# Reading a Helical Interface: Minibinder Designs Against an Anti-Sigma Factor Antagonist

The target is an anti-sigma factor antagonist from Actinomycetota, and the binder is a minibinder.

Target sequence: MDLRLDVSEQDGWSVLQVGGEIDVATAPRLREQLLKLVNDQRYSIVVDLEAVDFIDSTGLGVLIGARKRVRLHDGDVKLICTEPRIVKVFEITGLDQVFQIHPSLDDAVAG

Starting binder sequence: SDEELDAGFAEFEKEVSEELFELLLERYKEAKSEEARELLNALLEQLADKFPERMRKHRRYIAERRRRQ

Here is the predicted structure of the unmutated complex.
């Protein structure tokens, strides 16, 4: 299925809204969009996963790689996610200790 | 440039895959429920082709653990 990607800005953060499934077939498009933000020197990124139904190792790797990249410039990648099934992936992998996971955009950009 | 950024991201992607694989292995050994182990193993299997020897070792670990349960 198609991955839906939409970029906006709020309070100095680039907000990437993601919808659908993030897997080996779709992750390259997510990676490409995150690379465009980094190339445009946008190092404060919020990835909104509220419309994401599934994420696998390929997707987790894309997020980790993007964060490592922006951290070189003192930036960060924050996540928006409330769906228990998706949050559980981050909790079980321990990636909730790597990423700040927020319940809303307002919360994520408040600092 | 886009070409330089692509090369740099590909380089990090290789490192990231290995770091993620290591994280998942450690989390599997620490897991306290079968649900957690099943999710972690599914994620590891998605990376198995990149780390075949280590995945074979992990699969033996799973089989041994199940025999002792």

Every structure here is a model, and whether a mutation helped, hurt or left binding unchanged was likewise computed, not measured.

## 1. Leu5, Phe9, Leu23 and Gln46

The first design combined leucine 5 to alanine, phenylalanine 9 to serine, leucine 23 to arginine and glutamine 46 to phenylalanine. In the starting binder, Leu5, in the loop before the first helix, packed on target Leu35 and Asn39. Phe9 and Leu23, on that helix, covered target Arg31, Leu35 and Gly65, and target Leu95. Gln46, on the second helix, hydrogen-bonded to target Ser57.

Predicted affinity fell sharply, so the starting binder remained the lead. The binder shifted in the model: Ala5 and Arg23 made only marginal contacts, Ser9 kept only Arg31, and Phe46 traded its hydrogen bonds for packing on target Thr58 and Gly61. Lost nonpolar surface probably contributed, though the four mutations cannot be separated.

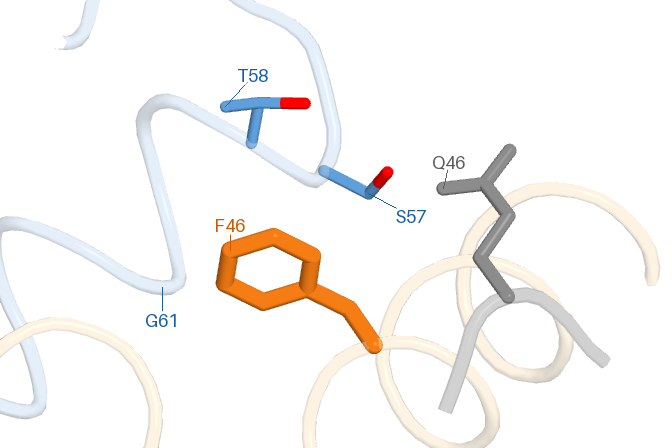
Glutamine 46 to phenylalanine, with the old side chain gray, the new one orange and target Ser57, Thr58 and Gly61 blue. Dashes in these pictures mark polar contacts in a single prediction; the discussion ignores those that don't recur across predictions.

## 2. Leu5 and Leu43

This design paired leucine 5 to phenylalanine with leucine 43 to valine. Leu43, on the second helix, packed on target Asp56, Ser57 and Leu60, while its backbone hydrogen-bonded to Ser57. Leu5 still lay against target Leu35 and Asn39.

The predicted effect was strongly negative, and the lead did not change. The model gave no reliable placement for either new side chain. Valine's shorter side chain may fill the site near Leu60 less well, but phenylalanine 5 could equally be responsible.

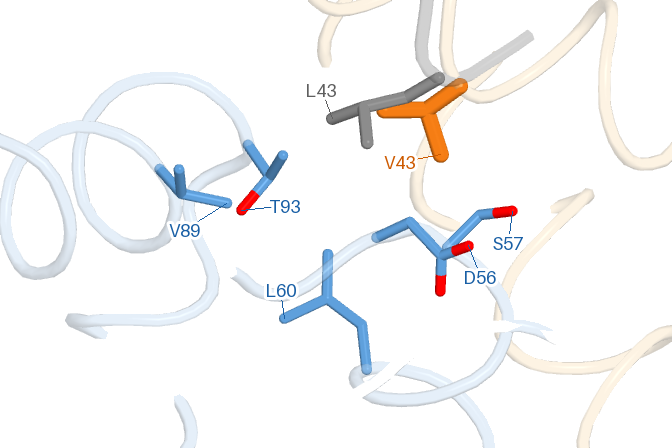
Leucine 43 to valine near target Asp56, Ser57, Leu60, Val89 and Thr93.

## 3. Glu13 and Leu43

Glutamate 13 to tryptophan was joined by leucine 43 to tyrosine. Glu13, on the first helix, formed a salt bridge with target Arg31. Leu43 had the packing and backbone hydrogen bond described above.

Computed binding went up, and this design became the current lead. Trp13 gave up the salt bridge and packed on target Ser57 and Thr58. Tyr43 kept the backbone hydrogen bond, added one from its side chain to the backbone of target Ile55, and also reached Val89. The larger aromatic surfaces plausibly helped, but the gain belongs to the pair.

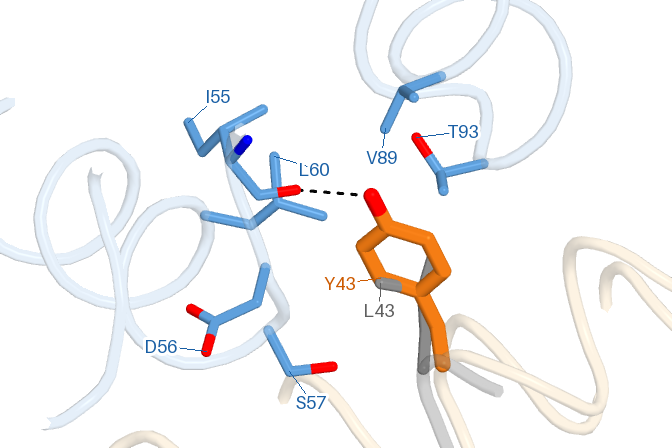
Leucine 43 to tyrosine beside target Ile55, Asp56, Ser57, Leu60, Val89 and Thr93.

## 4. Arg27 and Tyr43

Arginine 27 to asparagine came with tyrosine 43 to leucine. Arg27, on the first helix, used its side chain to hydrogen-bond to the backbone of target Glu91 and Ile92, and packed on Thr93 and Gly94. Tyr43 spanned target Ile55 to Leu60 and touched Val89.

This was expected to be a weaker binder, and the lead was kept. Asn27 still hydrogen-bonded to the backbone of target Thr93, but lost Glu91 and Ile92. Leu43 retained its backbone hydrogen bond and packed only on Asp56. Asparagine's shorter reach is one likely factor.

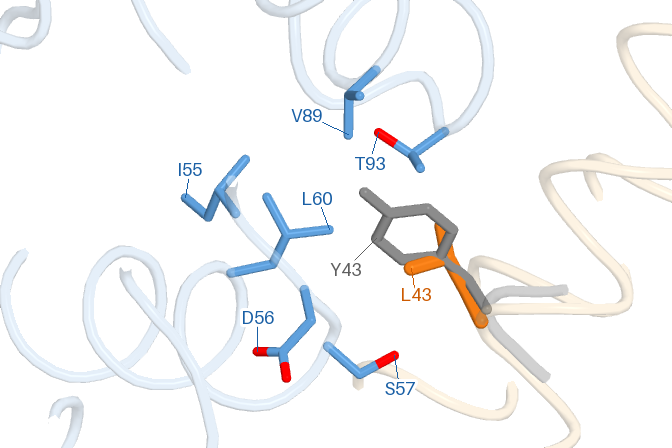
Tyrosine 43 to leucine near target Ile55, Asp56, Ser57, Leu60, Val89 and Thr93.

## 5. Leu5, Arg27, Leu40 and Tyr43

Four mutations were made: leucine 5 to valine, arginine 27 to phenylalanine, leucine 40 to threonine and tyrosine 43 to tryptophan. Leu5 now packed on target Pro28 and Glu32. Leu40, on the second helix, covered target Ile92 and Thr93. Arg27 and Tyr43 held the contacts just described.

Predicted affinity dropped heavily; the lead stood. None of the new side chains had a dependable position in the model. Threonine is smaller and more polar than leucine, and phenylalanine lacks arginine's charge, so either could have hurt.

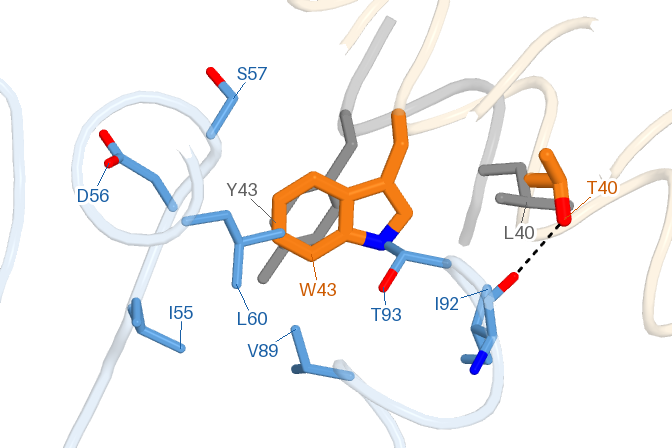
Tyrosine 43 to tryptophan and leucine 40 to threonine near target Ile55, Asp56, Ser57, Leu60, Val89, Ile92 and Thr93.

## 6. Phe9 and Arg27

Phenylalanine 9 to arginine was tested with arginine 27 to lysine. Phe9 packed on target Ala27, Pro28, Arg31, Thr58 and Val62, while Arg27 hydrogen-bonded to the backbone of Glu91 and Ile92.

Computed binding was essentially unchanged, and the lead was retained. Arg9 found no lasting target contact, and Lys27 kept only its packing on Thr93. The binder shifted, bringing Phe12 onto target Lys68 and Arg69 and Trp13 onto Arg31. Those new contacts may have offset the losses.

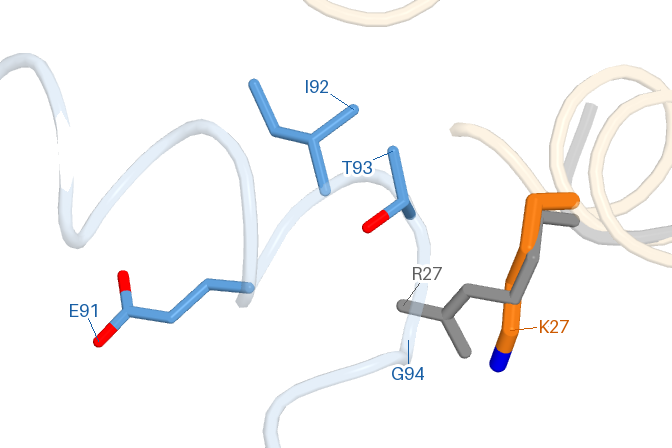
Arginine 27 to lysine near target Glu91, Ile92, Thr93 and Gly94.

## 7. Phe12, Val16, Glu19 and Arg27

All four mutations fell on the first helix: phenylalanine 12 to methionine, valine 16 to proline, glutamate 19 to lysine and arginine 27 to serine. Phe12 packed on target Arg31, Gly61, Val62 and Gly65, and Val16 on Gly61. Glu19 formed a salt bridge with target Lys68, and Arg27 made its usual contacts.

The predicted effect was strongly negative, leaving the lead in place. The model did not settle on an interface. Proline commonly disrupts helices, and Lys19 would face another positive charge, but their shares are unknown.

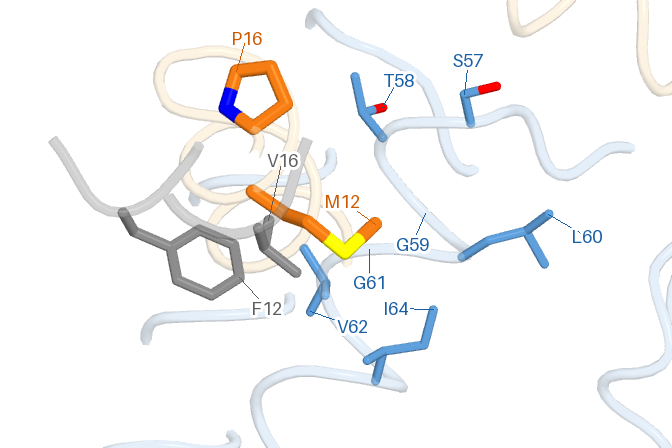
Phenylalanine 12 to methionine and valine 16 to proline, laid onto the earlier pose near target Ser57 through Val62 and Ile64.

## 8. Leu5, Gly8, Phe9 and Leu20

Leucine 5 to tyrosine, glycine 8 to threonine, phenylalanine 9 to methionine and leucine 20 to alanine were combined. Leu5 packed on target Pro28 and Glu32; Gly8, in the loop, only grazed Arg31. Phe9 covered the patch from target Ala27 to Val62, and Leu20, on the first helix, packed on Ser57.

It was expected to be a much weaker binder, so the lead carried on. No trustworthy contacts remained to compare. Alanine's smaller side chain offers less nonpolar surface at position 20, a possible contributor.

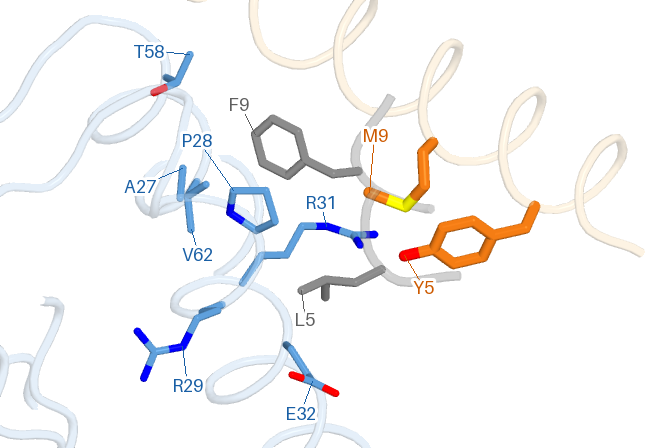
Phenylalanine 9 to methionine and leucine 5 to tyrosine, laid onto the earlier pose near target Ala27, Pro28, Arg29, Arg31, Glu32, Thr58 and Val62.

## 9. Trp13, Arg27, Leu40 and Tyr43

Here tryptophan 13 became lysine, arginine 27 leucine, leucine 40 valine and tyrosine 43 valine. Trp13 packed on target Ser57 and Thr58, Leu40 on Ile92 and Thr93, and Arg27 and Tyr43 held their hydrogen bonds to the target backbone.

Computed binding went down by a large margin, and the lead was unchanged. The mutated positions were left without a convincing arrangement. Both valines are smaller than the residues they replaced, which may have thinned the packing.

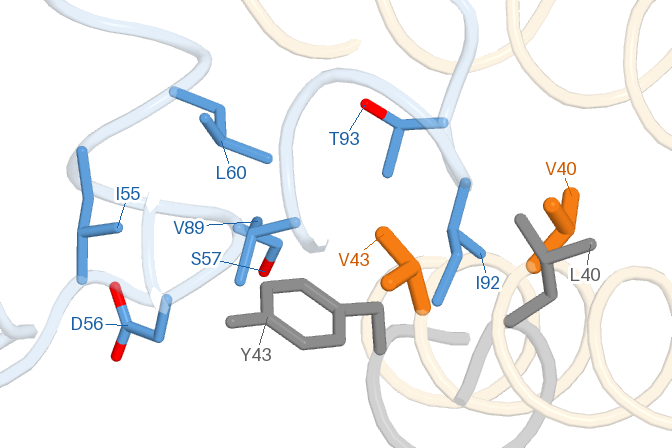
Tyrosine 43 to valine and leucine 40 to valine near target Ile55, Asp56, Ser57, Leu60, Val89, Ile92 and Thr93.

## 10. Leu23, Arg27, Glu35 and Leu40

The mutations were leucine 23 to isoleucine, arginine 27 to tyrosine, glutamate 35 to asparagine and leucine 40 to alanine. Leu23 packed on target Leu95. Glu35, on the second helix, formed a salt bridge with target Lys88. Arg27 and Leu40 met around target Ile92 and Thr93.

Predicted affinity fell far, and the same lead persisted. The modelled interface was too uncertain to interpret. Asparagine has no charge to pair with Lys88, and alanine is much smaller than leucine; both are plausible costs.

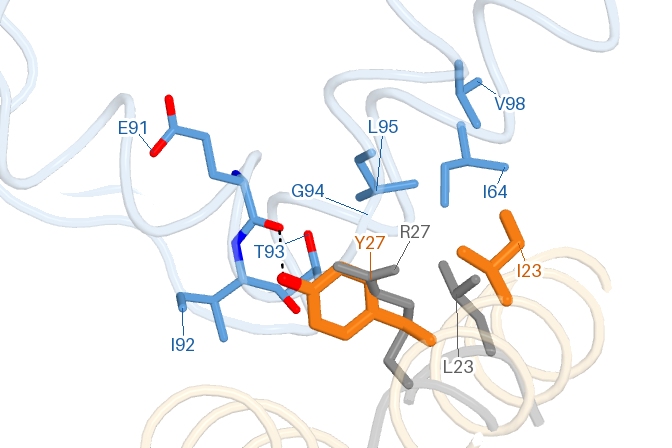
Arginine 27 to tyrosine and leucine 23 to isoleucine near target Ile64, Glu91 through Leu95, and Val98.

## 11. Arg27 and Leu40

Arginine 27 to methionine was paired with leucine 40 to isoleucine. Arg27 combined backbone-directed hydrogen bonds at target Glu91 and Ile92 with packing on Thr93 and Gly94. Leu40 packed on Ile92 and Thr93.

The predicted effect was again strongly negative, and the lead held. Met27 preserved the packing but not the hydrogen bonds, while Ile40 lost Thr93. Nearby, contacts from Ala36, Leu39 and Gln46 also disappeared. Methionine's lack of charge and hydrogen-bonding groups is a likely part of the cost.

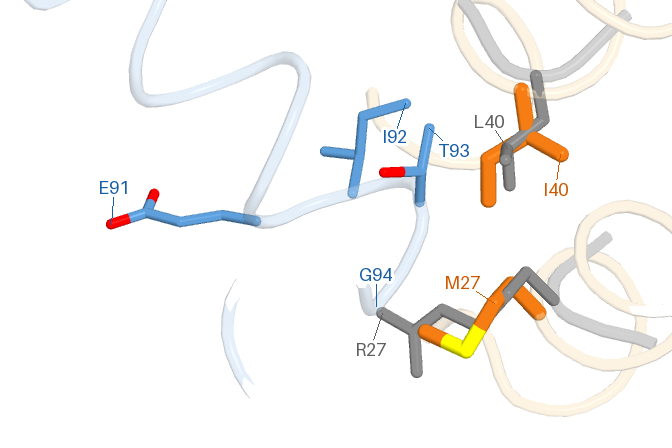
Arginine 27 to methionine and leucine 40 to isoleucine near target Glu91, Ile92, Thr93 and Gly94.

## 12. Asp6, Phe9, Tyr43 and Gln46

This design carried aspartate 6 to proline, phenylalanine 9 to glutamate, tyrosine 43 to leucine and glutamine 46 to asparagine. Asp6, in the loop, had no lasting target contact. Phe9 packed on the patch around target Pro28 and Val62, Tyr43 on Ile55 through Leu60 and on Val89, and Gln46 on Asp56 and Ser57.

Computed binding rose, and this became the current lead. Glu9 formed a salt bridge with target Arg69, a favorable pairing of charges that may have helped. Leu43 kept Asp56, Leu60 and its backbone hydrogen bond; Asn46 still hydrogen-bonded to the backbone of Ser57. Pro6 touched nothing steadily. The gain cannot be divided among the four.

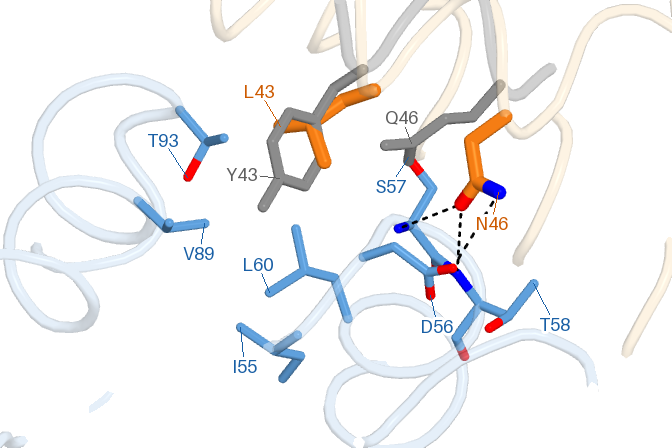
Tyrosine 43 to leucine and glutamine 46 to asparagine near target Ile55 through Thr58, Leu60, Val89 and Thr93.

## 13. Arg27 and Leu47

Arginine 27 to lysine returned, now with leucine 47 to lysine. Arg27 hydrogen-bonded to the backbone of target Glu91 and Ile92 and packed on Thr93. Leu47, near the end of the second helix, packed on Ser57.

The prediction barely moved, and the lead stayed. Lys27 kept only Thr93, while Lys47 touched Ser57 and Thr58, and Asn46 gained a hydrogen bond to Ser57. Lysine's preserved positive charge may explain why position 27 tolerated it.

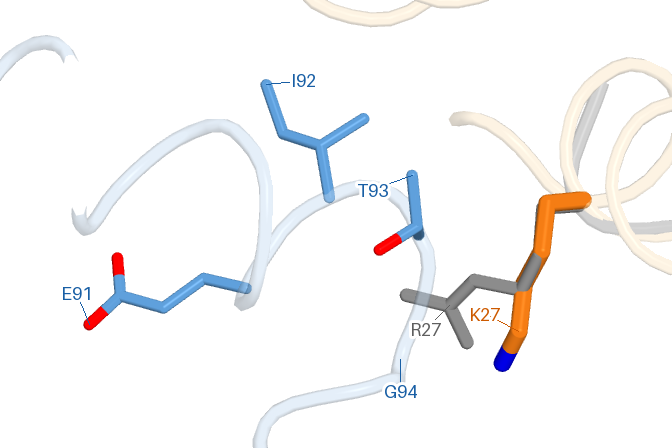
Arginine 27 to lysine in the new lead, near target Glu91, Ile92, Thr93 and Gly94.

## 14. Glu3, Phe12, Leu20 and Glu35

Glutamate 3 to leucine, phenylalanine 12 to methionine, leucine 20 to alanine and glutamate 35 to lysine were made together. Glu3, in the loop, had no steady contact. Phe12 packed on target Gly65, Lys68 and Arg69, Leu20 on Ser57, Leu60 and Ile64, and Glu35 paired with Lys88.

Much weaker binding was predicted, and the lead survived. The new interface could not be modelled reliably. Lys35 would place like charges together at target Lys88, one probable penalty among several.

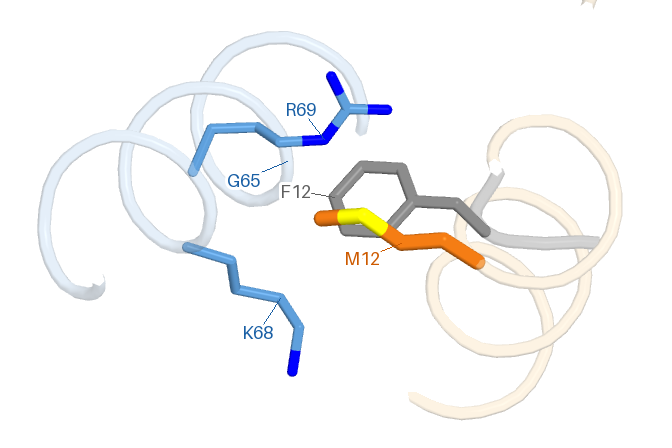
Phenylalanine 12 to methionine, laid onto the earlier pose near target Gly65, Lys68 and Arg69.

## 15. Leu24, Glu35, Leu43 and Leu47

The set was leucine 24 to glycine, glutamate 35 to arginine, leucine 43 to aspartate and leucine 47 to valine. Leu24, on the first helix, packed on target Thr93; Leu43 and Leu47 packed around Asp56, Ser57 and Leu60; Glu35 paired with Lys88.

Predicted affinity collapsed, and the lead was not replaced. No firm contacts emerged. Asp43 would bring a negative charge close to target Asp56, which is likely unfavorable, although the other mutations also altered packing or charge.

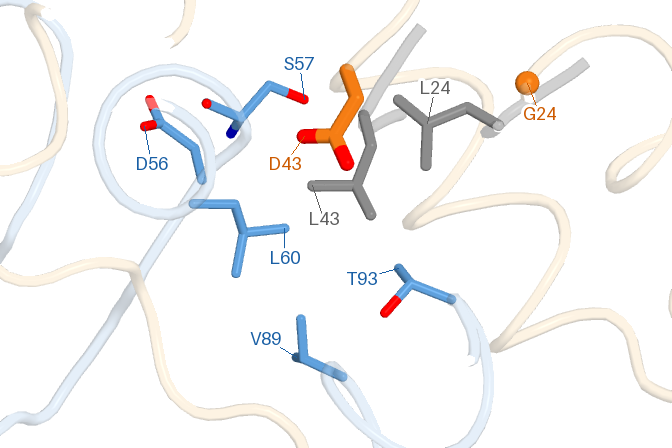
Leucine 43 to aspartate and leucine 24 to glycine, laid onto the earlier pose near target Asp56, Ser57, Leu60, Val89 and Thr93.

## 16. Arg27 and Leu39

Arginine 27 to proline accompanied leucine 39 to phenylalanine. Arg27 still hydrogen-bonded to the backbone at target Glu91 and Ile92. Leu39, on the second helix, packed on target Val89 and Ile92.

The design was expected to bind far more weakly, so the lead remained. Neither replacement had a well-defined place in the model. Proline removes arginine's charge and tends to break helices, a likely but unisolated cause.

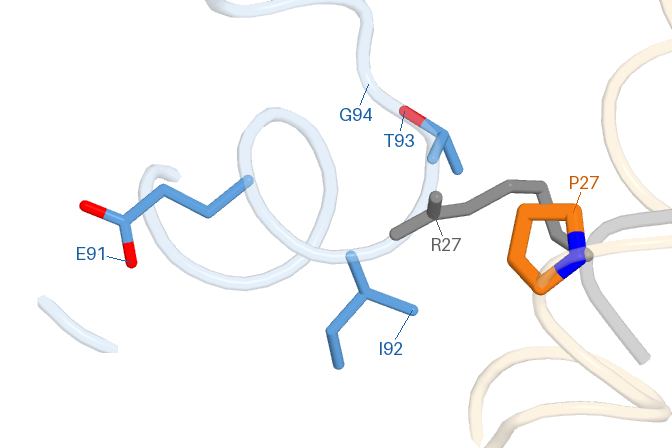
Arginine 27 to proline near target Glu91, Ile92, Thr93 and Gly94.

## 17. Leu24, Arg27, Ala36 and Asn46

Leucine 24 to isoleucine, arginine 27 to asparagine, alanine 36 to tryptophan and asparagine 46 to phenylalanine were combined. Ala36, on the second helix, packed on target Ile92, and Leu24 on Thr93. Arg27 and Asn46 hydrogen-bonded to the target backbone at Glu91 and Ile92, and at Ser57.

Computed binding dropped steeply; the lead was untouched. The contacts could not be resolved. Tryptophan is far larger than alanine and may have crowded the site by Ile92.

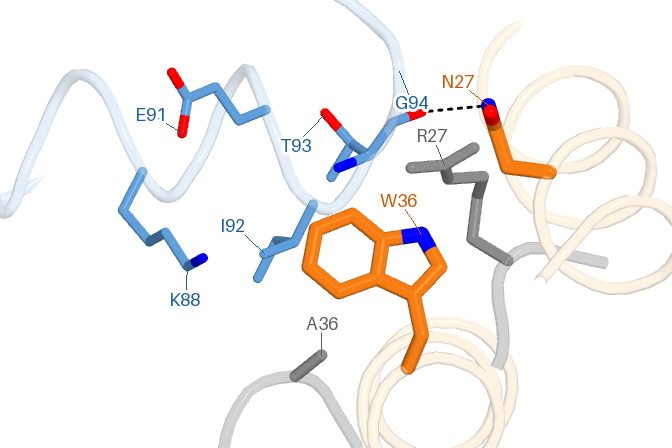
Arginine 27 to asparagine and alanine 36 to tryptophan near target Lys88 and Glu91 through Gly94.

## 18. Asp2 and Leu20

Aspartate 2 to methionine was made with leucine 20 to serine. Asp2, near the start of the chain, had no steady target contact. Leu20 packed on target Ser57, Leu60 and Ile64.

The predicted effect was strongly negative, and the lead was kept. Met2 also made no steady contact, while Ser20 only brushed Gly61 and Ile64. Phe12 and Val16 lost Lys68, and Leu43 lost Leu60. Serine's small, polar side chain probably suits this nonpolar site poorly.

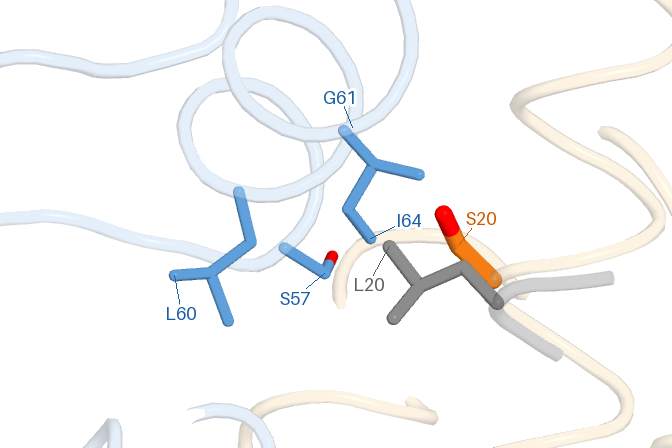
Leucine 20 to serine near target Ser57, Leu60, Gly61 and Ile64.

## The best design and what this target wants

The best design overall was the one reached in design 12. Relative to the start, it carries proline 6, glutamate 9, tryptophan 13 and asparagine 46, with leucine at 43 as originally. It was predicted to bind better than the starting binder.

Final binder sequence: SDEELPAGEAEFWKEVSEELFELLLERYKEAKSEEARELLNALLENLADKFPERMRKHRRYIAERRRRQ

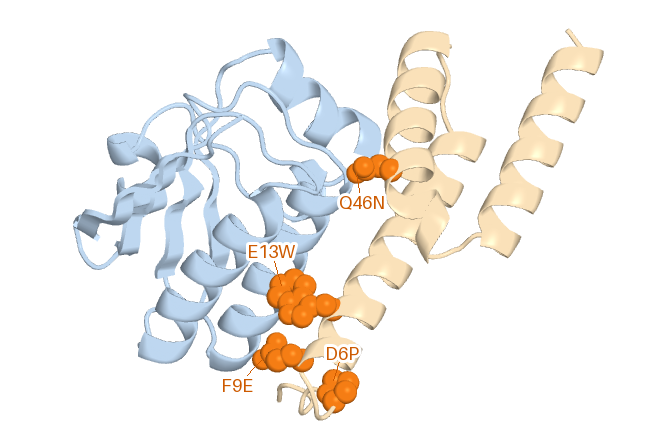
The whole final complex, with the target pale blue, the binder pale orange and the side chains that differ from the start shown as orange spheres.

The predictions favor a nonpolar core on both helices. Leu20 faces target Ser57, Leu60 and Ile64, and alanine or serine there always accompanied a large fall. Leu40 covers Ile92 and Thr93; every replacement tried, even isoleucine, came with a large fall, though never alone. Phe12 and Trp13 add aromatic surface near Arg31, Gly65 and Lys68. Position 43 accommodated leucine or tyrosine in improved designs, whereas valine, tryptophan and aspartate appeared only in poor ones.

At position 27, a long, positively charged side chain is favored: lysine twice matched arginine, despite losing its hydrogen bonds, while uncharged replacements all came with falls. Acids suit positions 19 and 35, opposite target Lys68 and Lys88. Glu9 can pair with Arg69, but arginine there was tolerated once, so this preference is less certain. At 46, a small polar residue that reaches Ser57 looks safer than phenylalanine.

The predictions advise against shrinking the core leucines, placing proline within the first helix, or setting positive charges against target lysines. Because most mutations came in groups, these are preferences to test singly, not settled rules.